A phenylalanine on one helix, beside a stretch of β-sheet, marked the site studied here on a 4'-phosphopantetheinyl transferase from Clostridia. The binder was a 73-residue miniprotein. All structures and binding effects below were computed, and none was measured.

Target sequence: MIYLATYEPGGSLYNREREHILGRSLLNFGLMKEYGRTWEVEQETGSKPCLKGAEDVEFNISHTRGLVVCAVADRALGVDTERIRPFKEGLMRRVCSESERGFVLEGRSEAARQERFFRLWTLKESFVKAIGRGLAFPLGDITFSLEEGAVKGSIPGWRFYQSRVYQSYIISVCAADEKGEAV

Starting binder: GKESVRVTVKAMIPKRSRLRRALYKLDVEVEVKEDETDEEIFRKLYDASLEAFENNGWEDYDEDDDFEFNFND

Here is the predicted structure of the unmutated complex.
Amino acid sequence: MIYLATYEPGGSLYNREREHILGRSLLNFGLMKEYGRTWEVEQETGSKPCLKGAEDVEFNISHTRGLVVCAVADRALGVDTERIRPFKEGLMRRVCSESERGFVLEGRSEAARQERFFRLWTLKESFVKAIGRGLAFPLGDITFSLEEGAVKGSIPGWRFYQSRVYQSYIISVCAADEKGEAV
Amino acid sequence: GKESVRVTVKAMIPKRSRLRRALYKLDVEVEVKEDETDEEIFRKLYDASLEAFENNGWEDYDEDDDFEFNFND
């Protein structure tokens, strides 16, 4: 199940710490809805947060300005969300494979190029979060094929889901094909 | 000034290669003062969220119209 929460960005109350707090609140909503209980969140430095003592209950949280997303499932998963915005060419070269860079640059408008980039970025980030790898993962070694809003070019053992919401946010979800599989 | 944080919560189900349908909607609003710490704000959001859930503040809701699959070309 995927839960999302929106809030008004840019007020004096907005900051990334408040997004984190909202993410934990959203998680507790999802856990109560799916399982009728909550668990204590525990995180070791450099590791993916987990639910202390839970079995077959996985979660992942992502936030961007104005949106928080929480995924809850019985299998390894990752979620990433981004607001579509200008991006630096150097970032695209690090994130995208050669064919993906071609796909982004073939966008007929700046908005289309920005959207294509963040579609690829969020898919890759969702996968890295699902496998529990750190920021050093070589994102350029992963290649996705995107057609008419559909994700093609799967990674064996993993499924991907993607949507644009509220016109300007992209949400990508990566989930293991099998329950309880660890990477 | 006195400000409020309004949160709209929705749930989606993955289907095929896309995220589809909002199943639940819960609106939570708390008042936040300028001198409140992030921990105090968190406590207020958490307590309000939990209270709303316990009181069946969730409604079944289908908002397919809020989620679009049309990407720019």

The starting binder was the current lead at the outset. The model could not place it reliably on the target, so its residues had no trustworthy contacts.

The first design made Y46F, removing a hydroxyl from the binder's helix. It ranked about level with the start and remained unplaced, so the change was dropped.

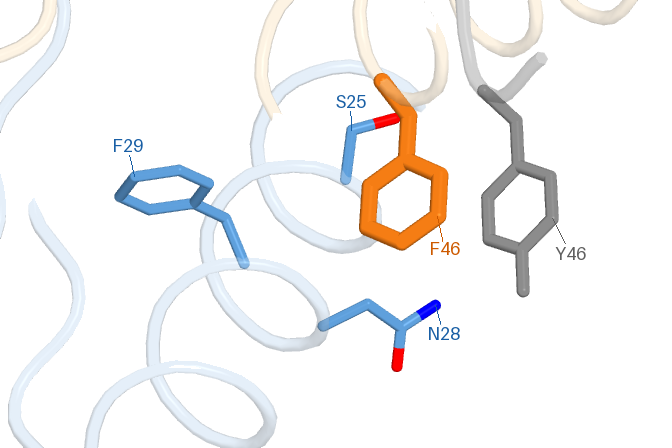
Y46F near target Ser25, Asn28 and Phe29, with the old side chain gray, the new one orange and target residues blue. In every panel, a dashed line is a polar contact in that particular model; some don't hold up in repeat predictions, and the text doesn't count them.

V5L lengthened a hydrophobic side chain on the binder's first strand. Computed binding hardly moved, and the pose stayed uncertain. Val5 was kept.

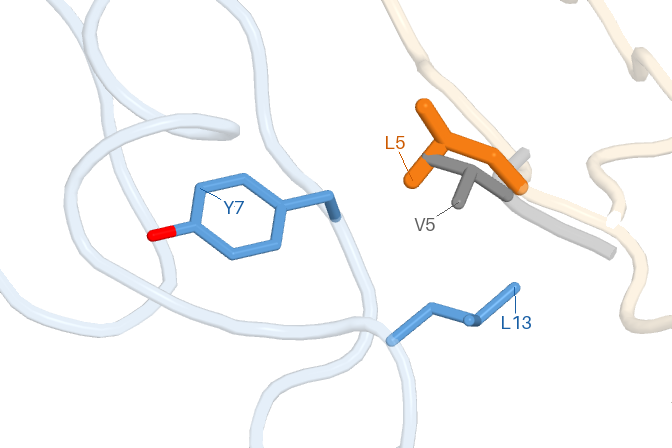
V5L with target Tyr7 and Leu13.

P14E/F42G put a charge in that strand and removed an aromatic ring from the helix. The pair was predicted to weaken binding and was discarded. Without a dependable pose, no contact could explain the loss.

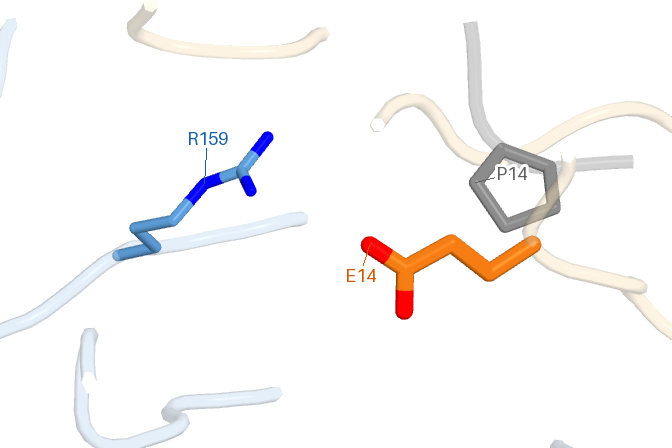
P14E with target Arg159, the old binder laid onto the new pose.

V5Y/K10Y/E68M/F71L altered the first strand and the C-terminal loop. By the model, this design was about as likely to bind as the start, and it was set aside. It did settle into a pose, with binder Tyr10 pairing backbones with target Leu4 and hydrogen-bonding to Tyr166. Binder Tyr5 and Met68 only grazed the target, and Leu71 found no lasting partner.

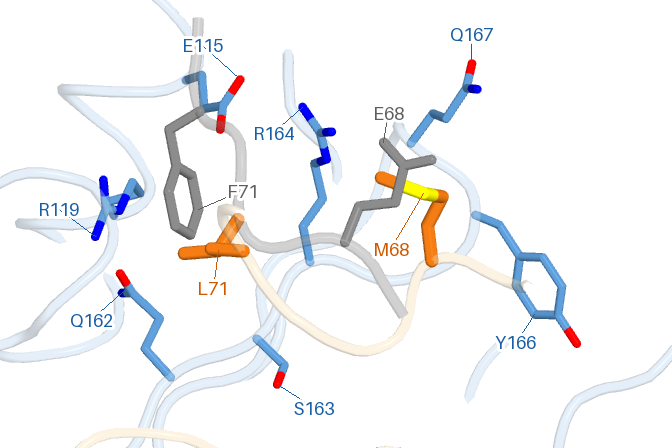
F71L and E68M near target Glu115, Arg119, Arg164 and Tyr166, the old binder laid onto the new pose.

L26V/F67L shrank hydrophobic side chains in the binder's third strand and C-terminal loop. The ranking was essentially unchanged and the placement still unreliable, so neither change was retained.

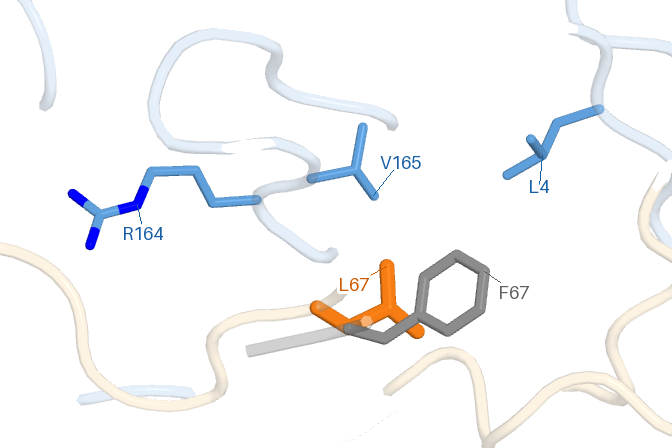
F67L with target Leu4, Arg164 and Val165.

S49Q replaced a short polar side chain on the binder's helix with a longer one. Computed binding went up, and this design became the current lead. Gln49 hydrogen-bonded to target Ser25 and rested against Phe29. Its extra reach probably helped seat the two helices together.

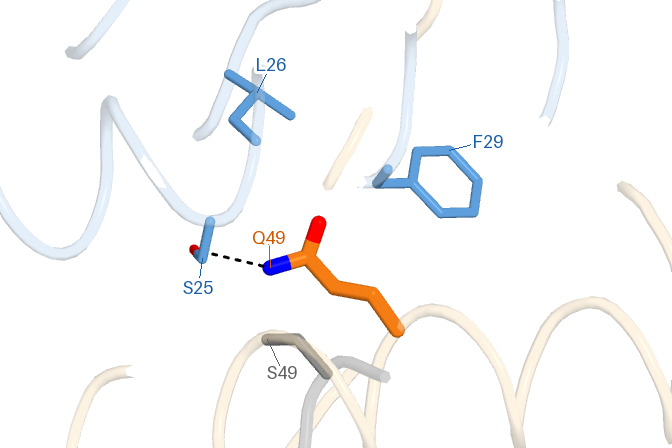
S49Q with target Ser25, Leu26 and Phe29.

W58Y changed a loop tryptophan that lay against target Tyr3, Phe29 and Lys33. The design ranked far higher and took over as the current lead. Tyr58 itself made no steady contact, but binder Leu23 now met target Met1 and binder Tyr24 met Phe29, while binder Phe67 left Tyr166. The bulky indole may have kept the binder's third strand from settling onto the target.

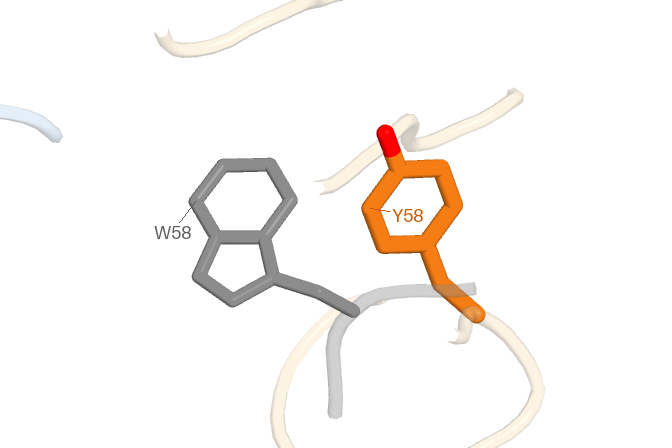
W58Y, the old binder laid onto the new pose, with no target residue near enough to draw.

T8L changed a first-strand threonine whose backbone hydrogen-bonded to that of target Thr6. It was predicted to weaken binding sharply and was rejected. The backbone bond survived, but binder Glu3 shifted its packing from target Leu13 to Ser12, and binder Val5 lost Tyr14. These shifts did not clearly explain so large a drop, though threonine's small polar side chain may have suited the strand pairing.

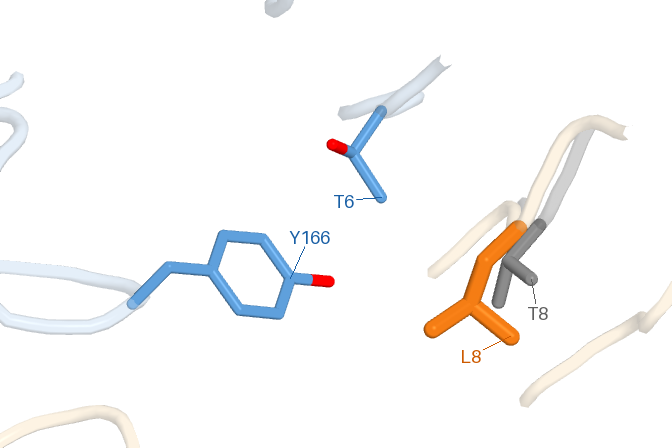
T8L with target Thr6 and Tyr166.

P14M replaced a binder proline nestled against target Ile2 and Tyr161. Computed binding went down, so Pro14 stayed. Methionine kept those partners and also reached Val173, while binder Val5 lost target Tyr14. Proline's rigidity may have been worth more than the added contact.

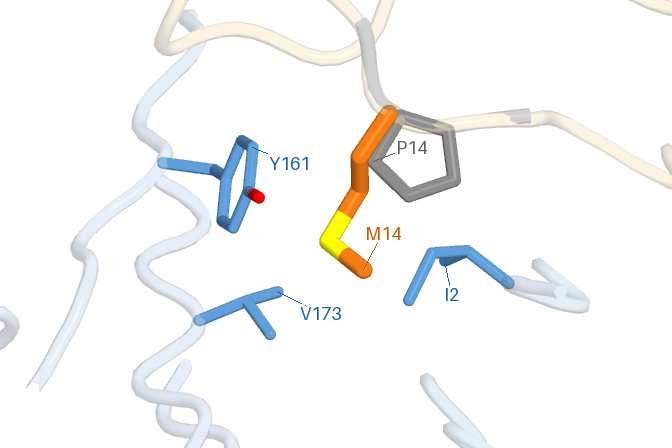
P14M with target Ile2, Tyr161 and Val173.

T8V/K10R/R16Y/E68A came next. Binder Thr8 paired with target Thr6, Lys10 paired with Leu4 and hydrogen-bonded to Tyr166, Arg16 brushed Tyr161, and Glu68 held Arg164 by backbone bonding, packing and a salt bridge. The model found this design much less likely to bind, and it was dropped. Val8 and Arg10 preserved the old contacts, Tyr16 held none, and Ala68 only skimmed Arg164 and Val165. Losing the grip on Arg164 or the threonine hydroxyl could have mattered, but the changes could not be separated.

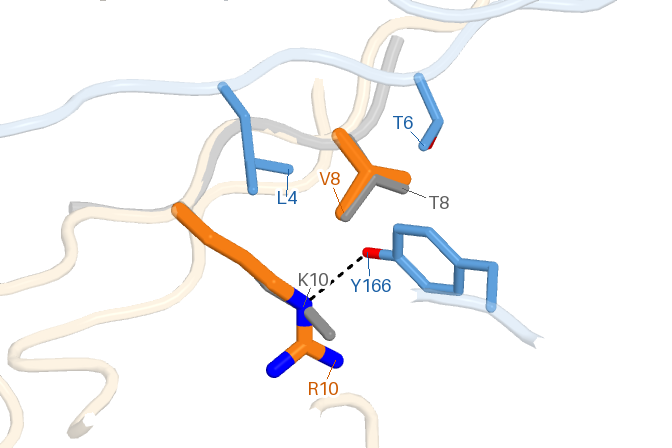
K10R and T8V with target Leu4, Thr6 and Tyr166.

E3D/I41R shortened binder Glu3, which touched target Gly11 and Leu13 and hydrogen-bonded to the backbone of Ser12 and Leu13. It also replaced helix residue Ile41, which sat against target Tyr14, Arg18 and Ile21. The design ranked far lower and was discarded. The model could no longer place the binder with confidence. Aspartate may have fallen short of the loop, or the new arginine may have been repelled by target Arg18.

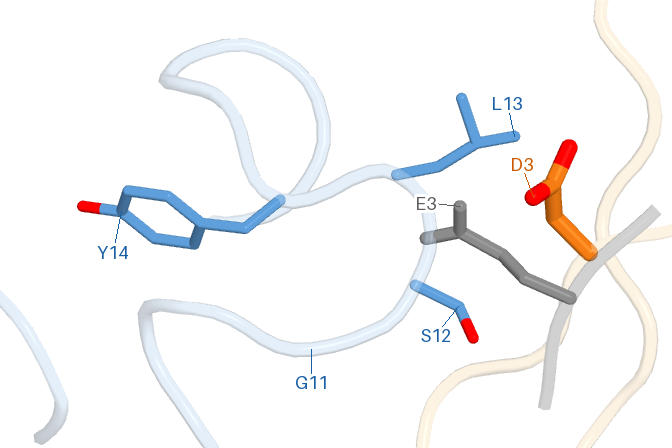
E3D with target Gly11, Ser12, Leu13 and Tyr14.

E36D/F53Y changed a loop glutamate that just reached target Arg18 and a helix phenylalanine lying on Phe29 and Lys33. The pair was predicted to strengthen binding and gave the new current lead. Both residues kept the same partners. Binder Glu3 gained packing on target Ser12, while Val5 lost Tyr14 and Asp38 lost a salt bridge to target Arg18. The contacts left the gain unexplained, although a hydroxyl could plausibly suit the neighborhood of Lys33.

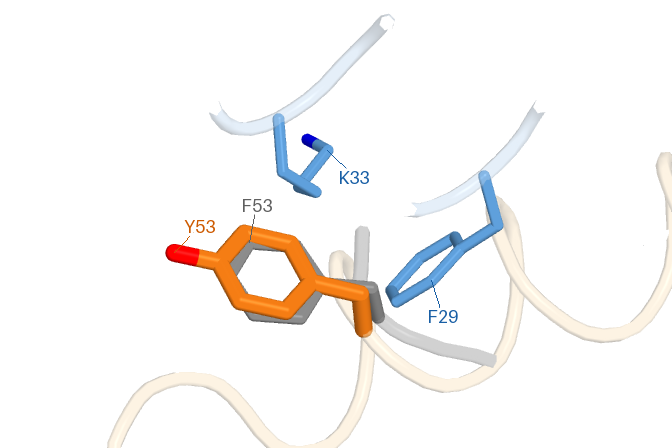
F53Y with target Phe29 and Lys33.

P14M/R18E revisited the proline on target Ile2 and Tyr161 and reversed the charge of binder Arg18, which hydrogen-bonded to the backbone of target Glu148. This design was less likely to bind, by the model, and was not kept. Met14 again reached Val173, Glu18 merely brushed Tyr161, and binder Phe71 lost target Glu115, Arg119 and Gly149. Since P14M had already ranked lower alone, the share due to R18E was unclear.

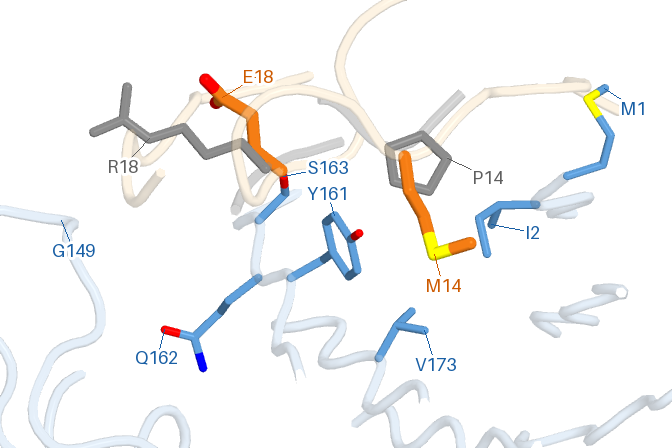
P14M and R18E near target Ile2, Gly149, Tyr161 and Val173.

E3K/Y46L changed binder Glu3, which touched target Gly11 and hydrogen-bonded to Ser12, and Tyr46, which lay on Asn28 and Phe29. Computed binding fell, and the current lead stood. Leu46 kept the same neighbors and binder Met12 gained target Leu4, but Lys3 scarcely met Ser12. Lysine cannot accept hydrogen bonds as a carboxylate does, a plausible cause, though losing the aromatic ring may also have counted.

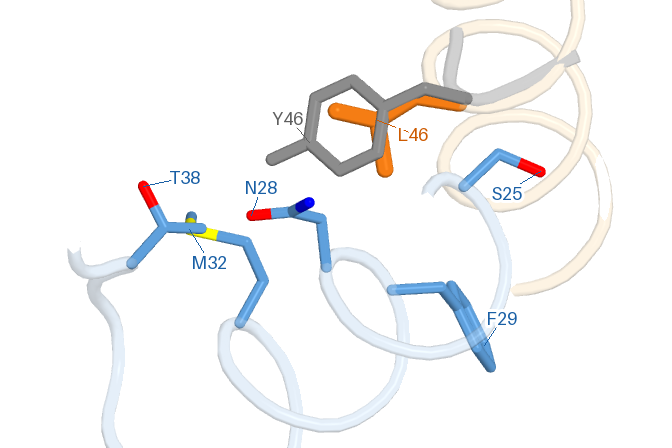
Y46L with target Ser25, Asn28, Phe29, Met32 and Thr38.

S17G/D38E/Q49F/E68N altered both loop and helix positions. Binder Ser17 paired backbones with target Gln162, and Asp38 touched Ile21 while sitting near the like-charged Glu17. Gln49 met Ser25 and Phe29, and Glu68 held Arg164. The design ranked higher and became the current lead. Gly17 kept its backbone bond, Glu38 stayed on Ile21 without the close like charge, and Phe49 spread over Leu22, Ser25 and Phe29. Asn68 gave up the salt bridge but kept the backbone bond and packing. Binder Glu39 gained a salt bridge to target Arg24, and Phe42 and Leu45 made new contacts with Ser25, while Lys10 and Leu50 lost some packing. A snugger fit between the helices may have helped, but no single change could be credited.

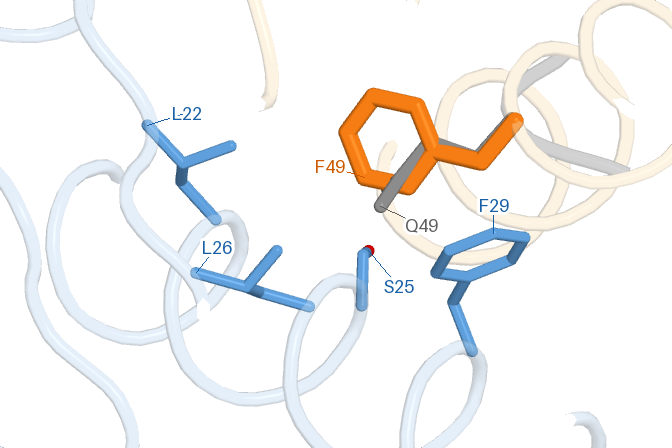
Q49F with target Leu22, Ser25, Leu26 and Phe29.

That design was the best overall, ranking far above the start with a confidently modelled interface. It carried S17G/E36D/D38E/S49F/F53Y/W58Y/E68N.

Final binder: GKESVRVTVKAMIPKRGRLRRALYKLDVEVEVKEDDTEEEIFRKLYDAFLEAYENNGYEDYDEDDDFNFNFND

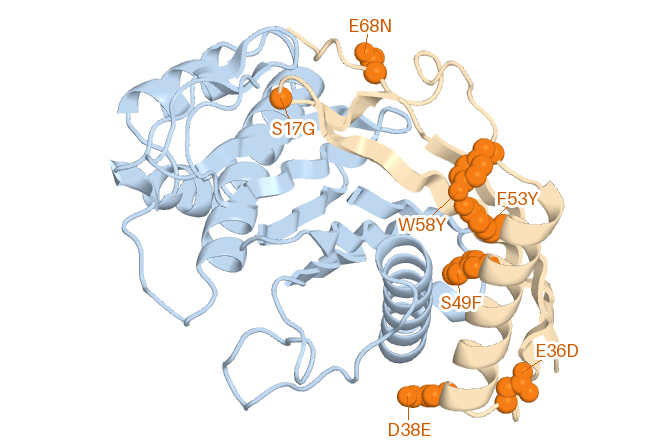
The final complex, with the target pale blue, the binder pale orange and side chains that differ from the start as orange spheres.

Overall, the predictions favored a binder that extended the target's sheet and covered the adjoining helix. Binder Thr8, Lys10 and Met12 paired backbones with target Thr6, Leu4 and Ile2, with threonine preferred at position 8 and proline at 14. Target Phe29 was surrounded by aromatic and aliphatic side chains from binder Tyr24, Leu26, Tyr46, Phe49, Leu50 and Tyr53. Hydrophobic Ile41, Phe42 and Leu45 continued that cover along the helix. Glutamates served at the edges, binder Glu3 at target Ser12 and Glu39 at Arg24. The C-terminal loop paired backbones with target Arg164 and Tyr166 and laid Phe71 among Glu115, Arg119 and Ile170, with no need for an acid at position 68.

The predictions argued against leucine at binder position 8, methionine at 14 and tryptophan at 58. Less certainly, because these came in combinations, they disfavored replacing Glu3, putting a positive charge at 41 and trimming position 68 to alanine.